# Fitting a nanobody to an arginine-rich face of TraA

One arginine stands out on a helix of the conjugal transfer protein TraA from Alphaproteobacteria, with all three binding loops (CDRs) of a nanobody gathered around it. We mutate that nanobody step by step, comparing each design with the best design so far. Nothing here has been tested experimentally: structures and outcomes alike are model predictions.

Target sequence: MPEGRHIDPDVRDQRAARALALEEETRSDRALRADRFVEDWTRHARRAAAFDRNGERWRGDEVREAMTGMAKSLERDPQLESLLRNRVKELGIRSSGGASLSHDLQNWLGLSRGRGLGR

Starting nanobody: QVQLVESGGGLAKPGGSLRLSCVATGTIVSENLVGWYRQAPGKDRELVAEITIFGSPDYADSVKGRFTISRDDAKNAVYLQMSDLKSEDTAVYYCNIFVINTEAPNFGFIEYWGQGTRVTVSS

Residues are numbered sequentially along each chain, without an antibody numbering scheme. The arginine is the target's Arg46, flanked on its helix by Glu39, Thr42, Arg43 and Arg53. The nanobody's long CDR3 also reaches a second patch, formed by target residues Lys89 to Arg94 and Trp108.

## The charged helix and its surroundings

We begin with V34D+E111R. Val34 in CDR1 only grazes target Arg46, while Glu111 in CDR3 forms a salt bridge with target Arg53. Taken as a pair, the mutations appear to strongly disfavor binding in the model. No reliable pose emerges. The charge reversal would set arginine against arginine, and Asp34 may disturb the nanobody's fold, so either could be responsible.

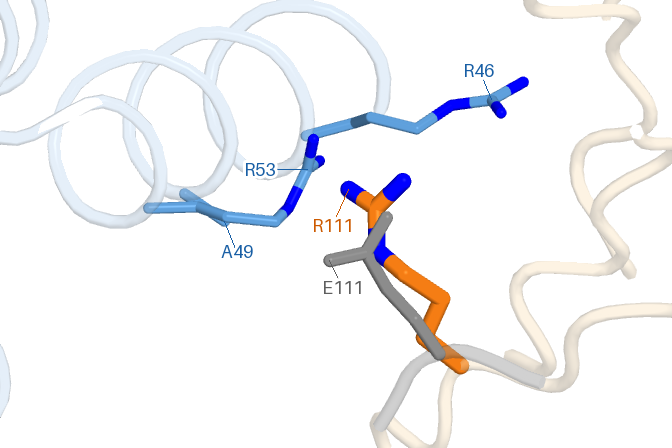
E111R laid onto the earlier pose near target Arg46, Ala49 and Arg53, with the old side chain gray, the new one orange and target residues blue. In every panel, a dashed line is a polar contact in that particular model; some don't hold up in repeat predictions, and the text doesn't count them.

Next is S56D in CDR2. Ser56 hydrogen-bonds to target Glu39 and, through its backbone, to target Arg43. Under S56D, predicted affinity goes down. The pose becomes uncertain, plausibly because a hydroxyl that can donate a hydrogen bond to Glu39 gives way to a carboxylate that repels it. Even a mostly positive surface has acidic spots.

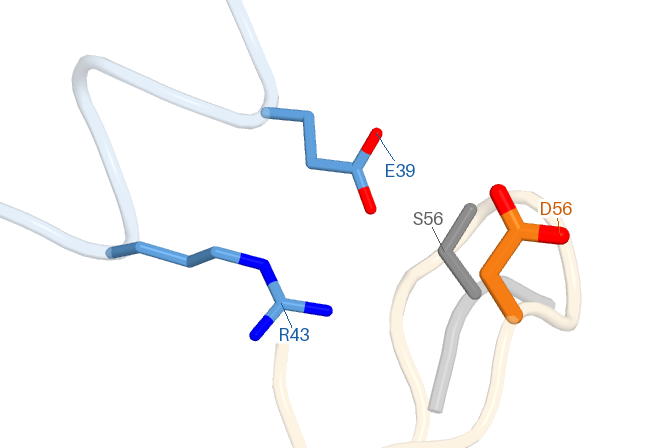
S56D beside target Glu39 and Arg43.

N101D alters a CDR3 asparagine with no lasting target contact. The model flags it as probably indistinguishable from the best design so far. Asp101 finds no steady partner either, so its charge seems to have nothing to act on. We keep the starting sequence.

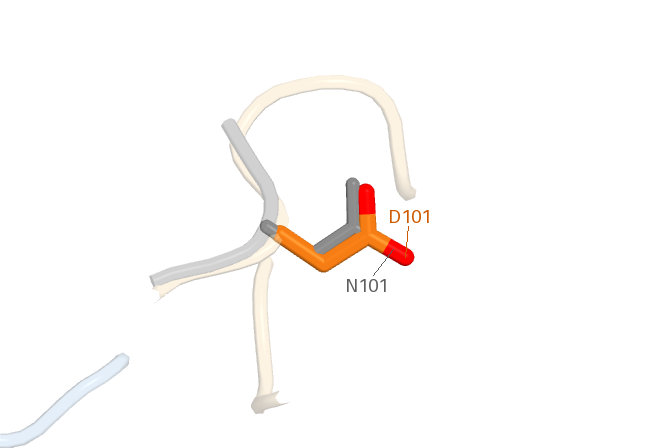
N101D, with no target residue close enough to draw.

L33Y+I100H touches both patches. Leu33 in CDR1 rests against target Arg43 and Arg46, and Ile100 in CDR3 against target Lys89, Glu90 and Gly92. Together, these mutations appear highly unfavorable for predicted binding. The model cannot place the nanobody with confidence. Both put a polar ring where an aliphatic side chain fitted, which may crowd the interface.

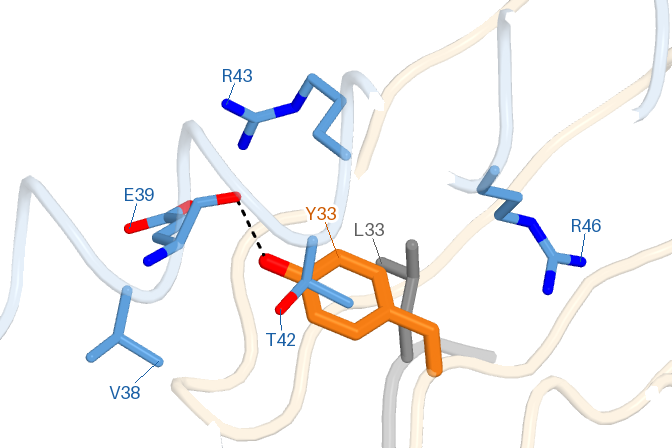
L33Y among target Glu39, Thr42, Arg43 and Arg46.

## Around target Thr42 and Arg46

I53M replaces a CDR2 isoleucine that just brushes target Glu90. Under this mutation, computed affinity goes up sharply. Met53 packs against target Thr42, which also gains the nanobody's Phe98 as a neighbor and loses its Phe109. Methionine is longer and more flexible than isoleucine, and probably reaches surface that the branched side chain cannot. We carry I53M forward.

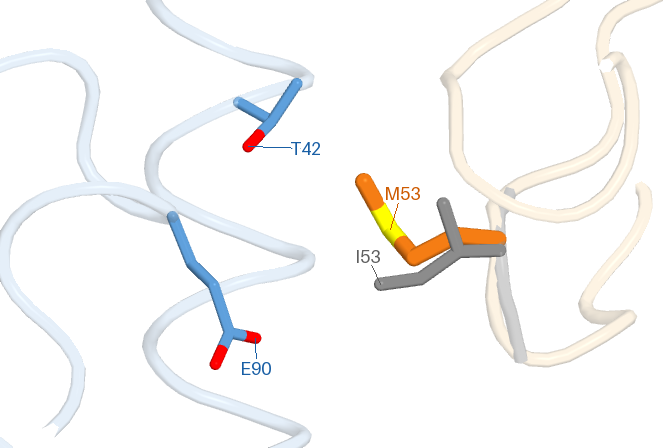
I53M with target Thr42 and Glu90.

F98G+A104G removes side chains from CDR3. Phe98 covers target Thr42, Ala45 and Arg46, whereas Ala104 lightly touches target Arg94. The prediction is much looser binding than for the best design so far. Gly98 hardly reaches Arg46, and Gly104 has no stable contact. The loop rearranges: its Ile100 leaves target Lys89 and Glu90 for Thr42 and Trp108, and its Pro105 loses a backbone hydrogen bond to Arg94. The cavity left by the ring is the likelier cost, although the pair does not prove it.

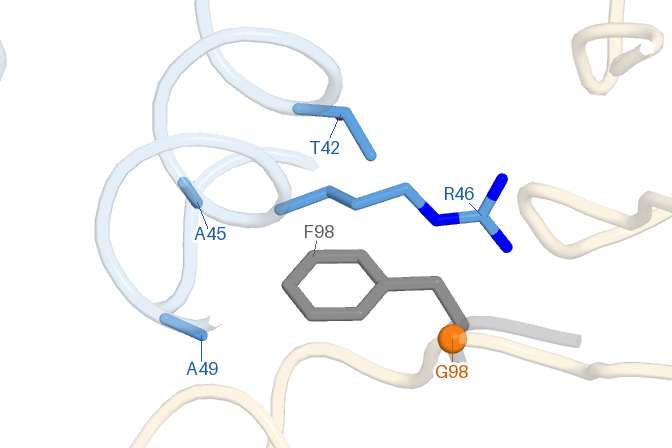
F98G facing target Thr42, Ala45, Arg46 and Ala49.

In L33Y+E111D, Leu33 starts out against target Thr42, Arg43 and Arg46, and Glu111 is paired with target Arg53. In combination, the mutations appear to weaken modelled binding greatly. There is no trustworthy pose. Both designs containing Tyr33 lose their pose, which suggests limited room there, but neither isolates the tyrosine.

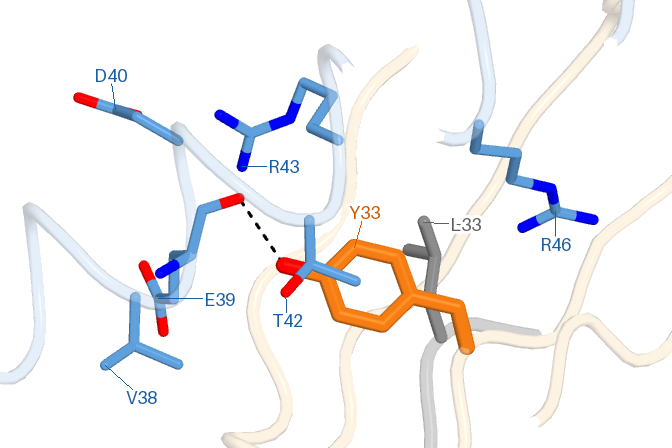
L33Y near target Glu39, Thr42, Arg43 and Arg46.

Now consider E50L+F107W. Glu50 in CDR2 is salt-bridged to target Arg43 and Arg46, and Phe107 in CDR3 lies on target Lys89, Ile93 and Arg94. With both changes, predicted affinity falls. Trp107 keeps the old contacts and adds target Gly92, but Leu50 scarcely meets the arginines, and the nanobody's Thr52 and Ser56 lose their hold on Arg43. The missing charge pairing probably outweighs anything the larger ring adds.

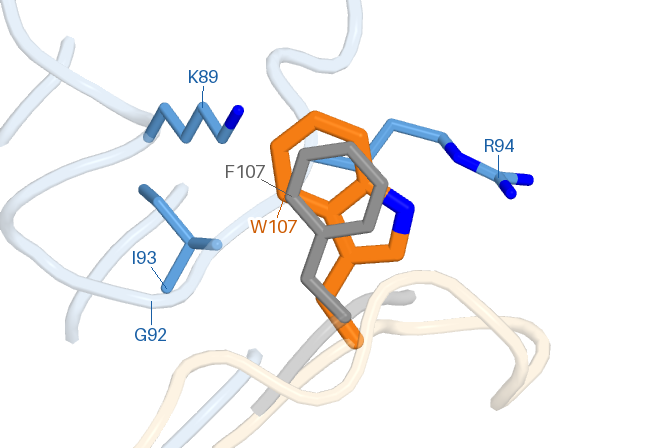
F107W against target Lys89, Gly92, Ile93 and Arg94.

F98L+E111D keeps each residue's general character while shrinking it. Phe98 sits on target Thr42, Ala45 and Arg46, and Glu111 reaches target Arg53. This design is flagged as probably looser than the best so far. Leu98 retains Thr42 and Arg46 but misses Ala45, while Asp111, one carbon shorter than glutamate, no longer holds Arg53. The nanobody's Met53 also slips off Thr42 as Phe109 moves in. Reach seems to matter as well as chemistry.

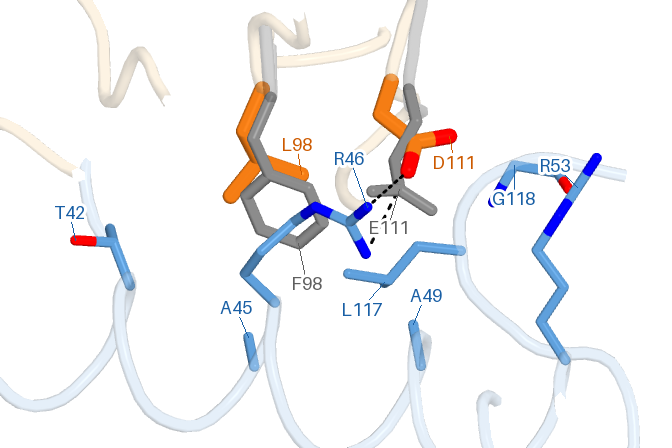
F98L+E111D with target Thr42, Ala45, Arg46 and Arg53.

M53S+N106Y changes Met53, which packs against target Thr42, and CDR3's Asn106, which leans on target Leu111. Taken together, they appear to cost a great deal of predicted affinity. Ser53 makes no steady contact, and Tyr106 turns to target Leu117. The result fits the value of methionine seen with I53M, though the tyrosine may share the blame.

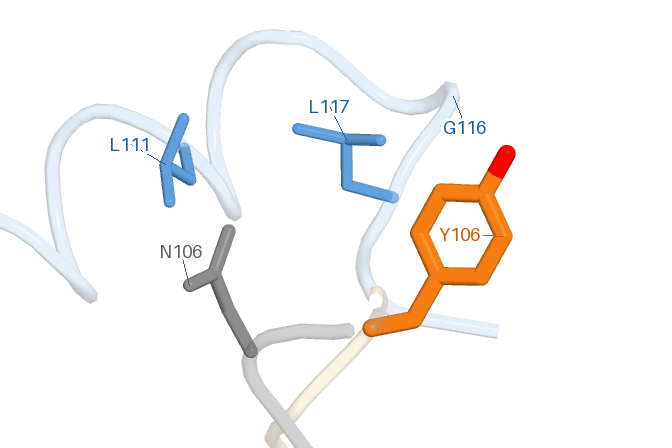
N106Y near target Leu111, Gly116 and Leu117.

## The edges of the site and the CDR3 aromatics

P57T changes a CDR2 proline at the fringe of target Arg43. Under P57T, expected affinity holds steady. Thr57 is just as peripheral. The nanobody's Ser56 loses its backbone hydrogen bond to Arg43 while its Phe107 picks up target Gly92, with no evident net effect. Pro57 stays.

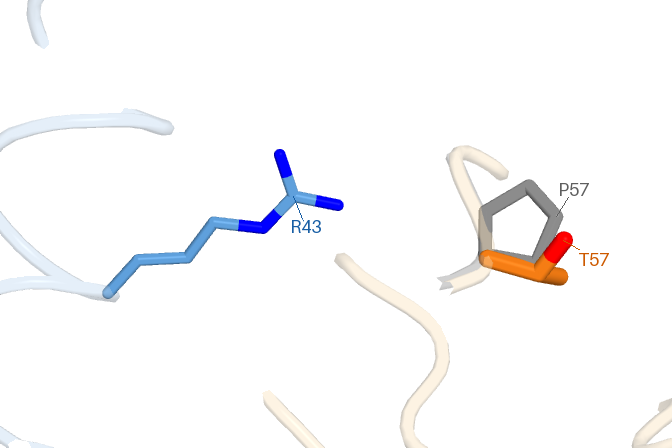
P57T beside target Arg43.

L33V+F107I+F109Y alters three hydrophobic residues. Leu33 contacts target Thr42, Arg43 and Arg46, and Phe107 contacts target Lys89, Ile93 and Arg94. Phe109 nestles among target Ala45, Leu91, Gly92 and Trp108. The model flags this design as probably far looser than the best so far. No dependable pose remains. Valine may fall short of the helix, or tyrosine's hydroxyl may be unwelcome in a nonpolar pocket, but we cannot separate the three effects.

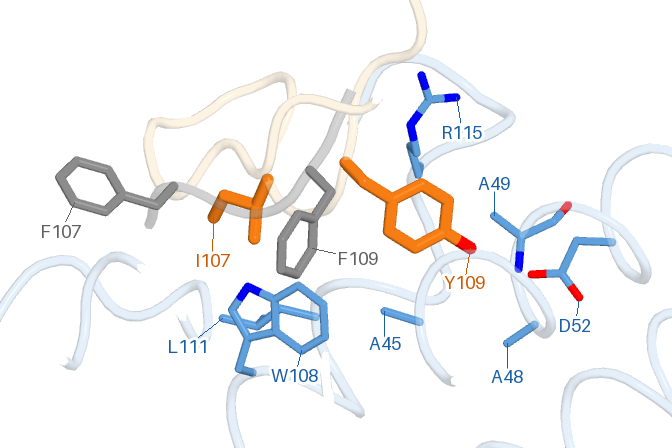
F109Y and F107I with target Ala45, Ala49, Trp108, Leu111 and Arg115.

In G35F+N106D, Gly35 of CDR1 has only a glancing contact with target Arg46, and Asn106 rests on target Leu111. As a pair, the mutations appear to disfavor binding heavily in the prediction. The pose is again unresolved. A glycine may leave space that its neighbors need, so a phenyl ring there could clash, and a charge beside Leu111 could add to the cost.

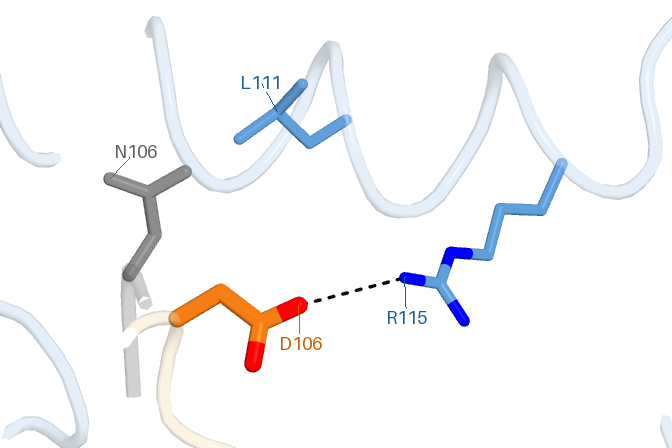
N106D near target Leu111 and Arg115.

## CDR3 and the target's loops

I100P+N101D changes adjacent residues. Ile100 packs against target Lys89, Glu90 and Gly92, while Asn101 has no regular partner. Under this pair, predicted affinity rises. Pro100 only skims Lys89 and Glu90, but Asp101 forms a salt bridge with target Arg119, and the nanobody's Thr102 takes over Lys89 from Phe107. Since N101D alone was neutral in the starting design, proline may shape the loop so that the aspartate finds a partner. Both mutations join I53M.

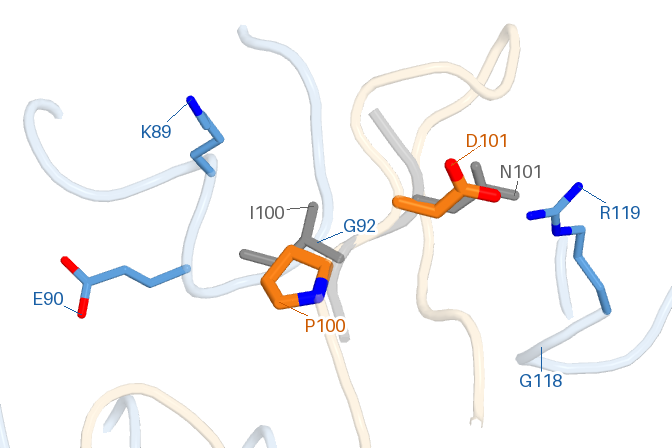
I100P+N101D with target Lys89, Glu90, Gly92 and Arg119.

A104G by itself removes a methyl group from a residue in faint contact with target Arg94. The model rates it as probably no different from the best design so far. Gly104 has no persistent contact. The nanobody's Pro105, Asn106 and Phe107 lose contacts with target Arg94, Leu111 and Gly92 respectively, while its Phe109 gains target Trp41. These shifts do not clearly explain the unchanged result, and we keep Ala104.

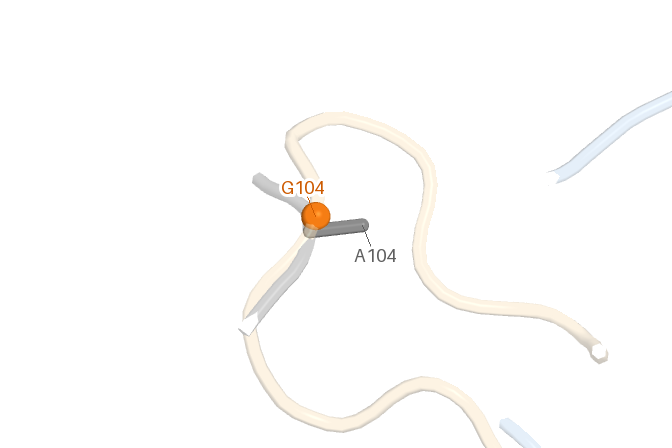
A104G, with no target residue near enough to show.

A104G+N106I+F107T combines that glycine with nearby mutations. Beforehand, Ala104 grazes target Arg94, Asn106 touches target Leu111, and Phe107 covers target Gly92, Ile93 and Arg94. Taken as a set, the mutations appear to favor binding in the model. Ile106 packs against target Arg115. Thr107 still touches Arg94 and now hydrogen-bonds to target Trp108 and the backbone of Gly92. The backbones of the nanobody's Gly104 and Thr102 bond to Arg94, replacing Pro105.

A small hydroxyl side chain and a flexible glycine may let CDR3 settle against the exposed backbone of this target loop. A104G alone was neutral, so the gain seems to require at least one of the other mutations. All three are carried forward.

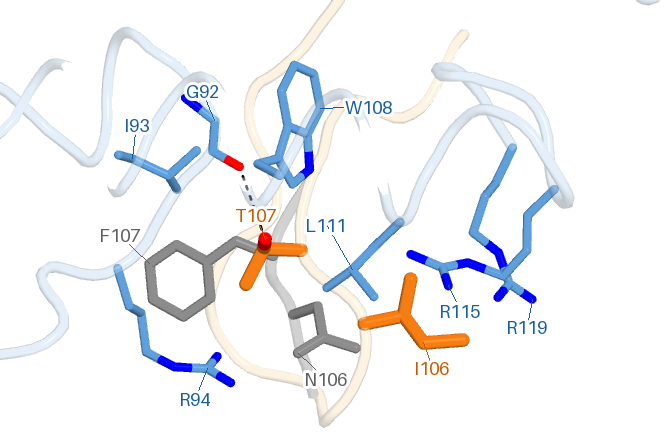
F107T and N106I with target Gly92, Arg94, Trp108 and Arg115.

In E50Q+T102M, Glu50 starts out salt-bridged to target Arg43 and Arg46. Thr102 packs against target Lys89, Gly92 and Ile93, with a backbone hydrogen bond to Arg94. Under these mutations, computed affinity drops steeply. The model finds no convincing pose. Glutamine keeps glutamate's shape without its charge, echoing E50L, but methionine could also overfill the space beside the target loop.

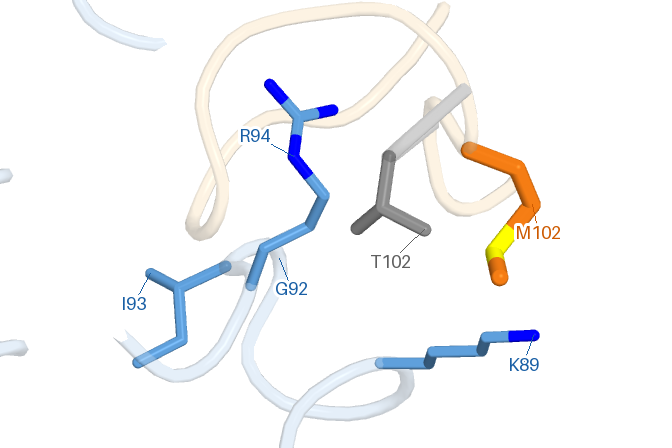
T102M laid onto the earlier pose, with target Lys89, Gly92, Ile93 and Arg94.

## The assembled interface

The best design overall is I53M+I100P+N101D+A104G+N106I+F107T, predicted to bind far better than the start and with a confidently modelled interface.

Final nanobody: QVQLVESGGGLAKPGGSLRLSCVATGTIVSENLVGWYRQAPGKDRELVAEITMFGSPDYADSVKGRFTISRDDAKNAVYLQMSDLKSEDTAVYYCNIFVPDTEGPITGFIEYWGQGTRVTVSS

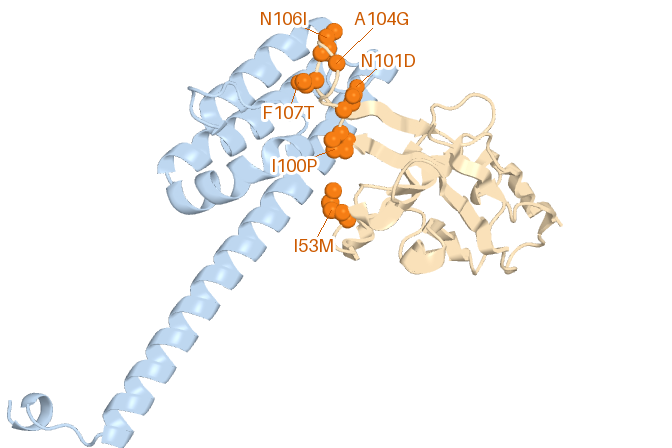
The whole final complex, with the target pale blue, the nanobody pale orange and the side chains that differ from the start as orange spheres.

## What TraA wants from a binder

Along the target helix, the predictions favor keeping the nanobody's Glu50 against Arg43 and Arg46, and its full-length Glu111 against Arg53. Target Glu39 is suited by the neutral hydroxyls of Thr52 and Ser56. The nanobody's Leu33 and Phe98 supply hydrophobic cover around target Thr42 and Arg46, while its Phe109 fills the pocket by target Leu91 and Trp108. Methionine is favored at binder position 53, although its Thr42 contact is not a steady feature of the final model.

At the target's Gly92 to Arg94 loop, the predictions favor a closely fitting, hydrogen-bonded CDR3, with Thr102, Gly104, Thr107 and Gly108, and with Ile106 against target Arg115. The nanobody's Pro100 and Asp101 are favored as a pair, though the salt bridge to target Arg119 does not persist in the final model either.

The clearest thing to avoid is an acid at binder position 56. Other warnings come from combined mutations and are less certain: removing the charge at binder position 50, shortening or reversing it at 111, shrinking 53 or 98, and adding bulk at 33 or 35 all accompany weaker predicted binding.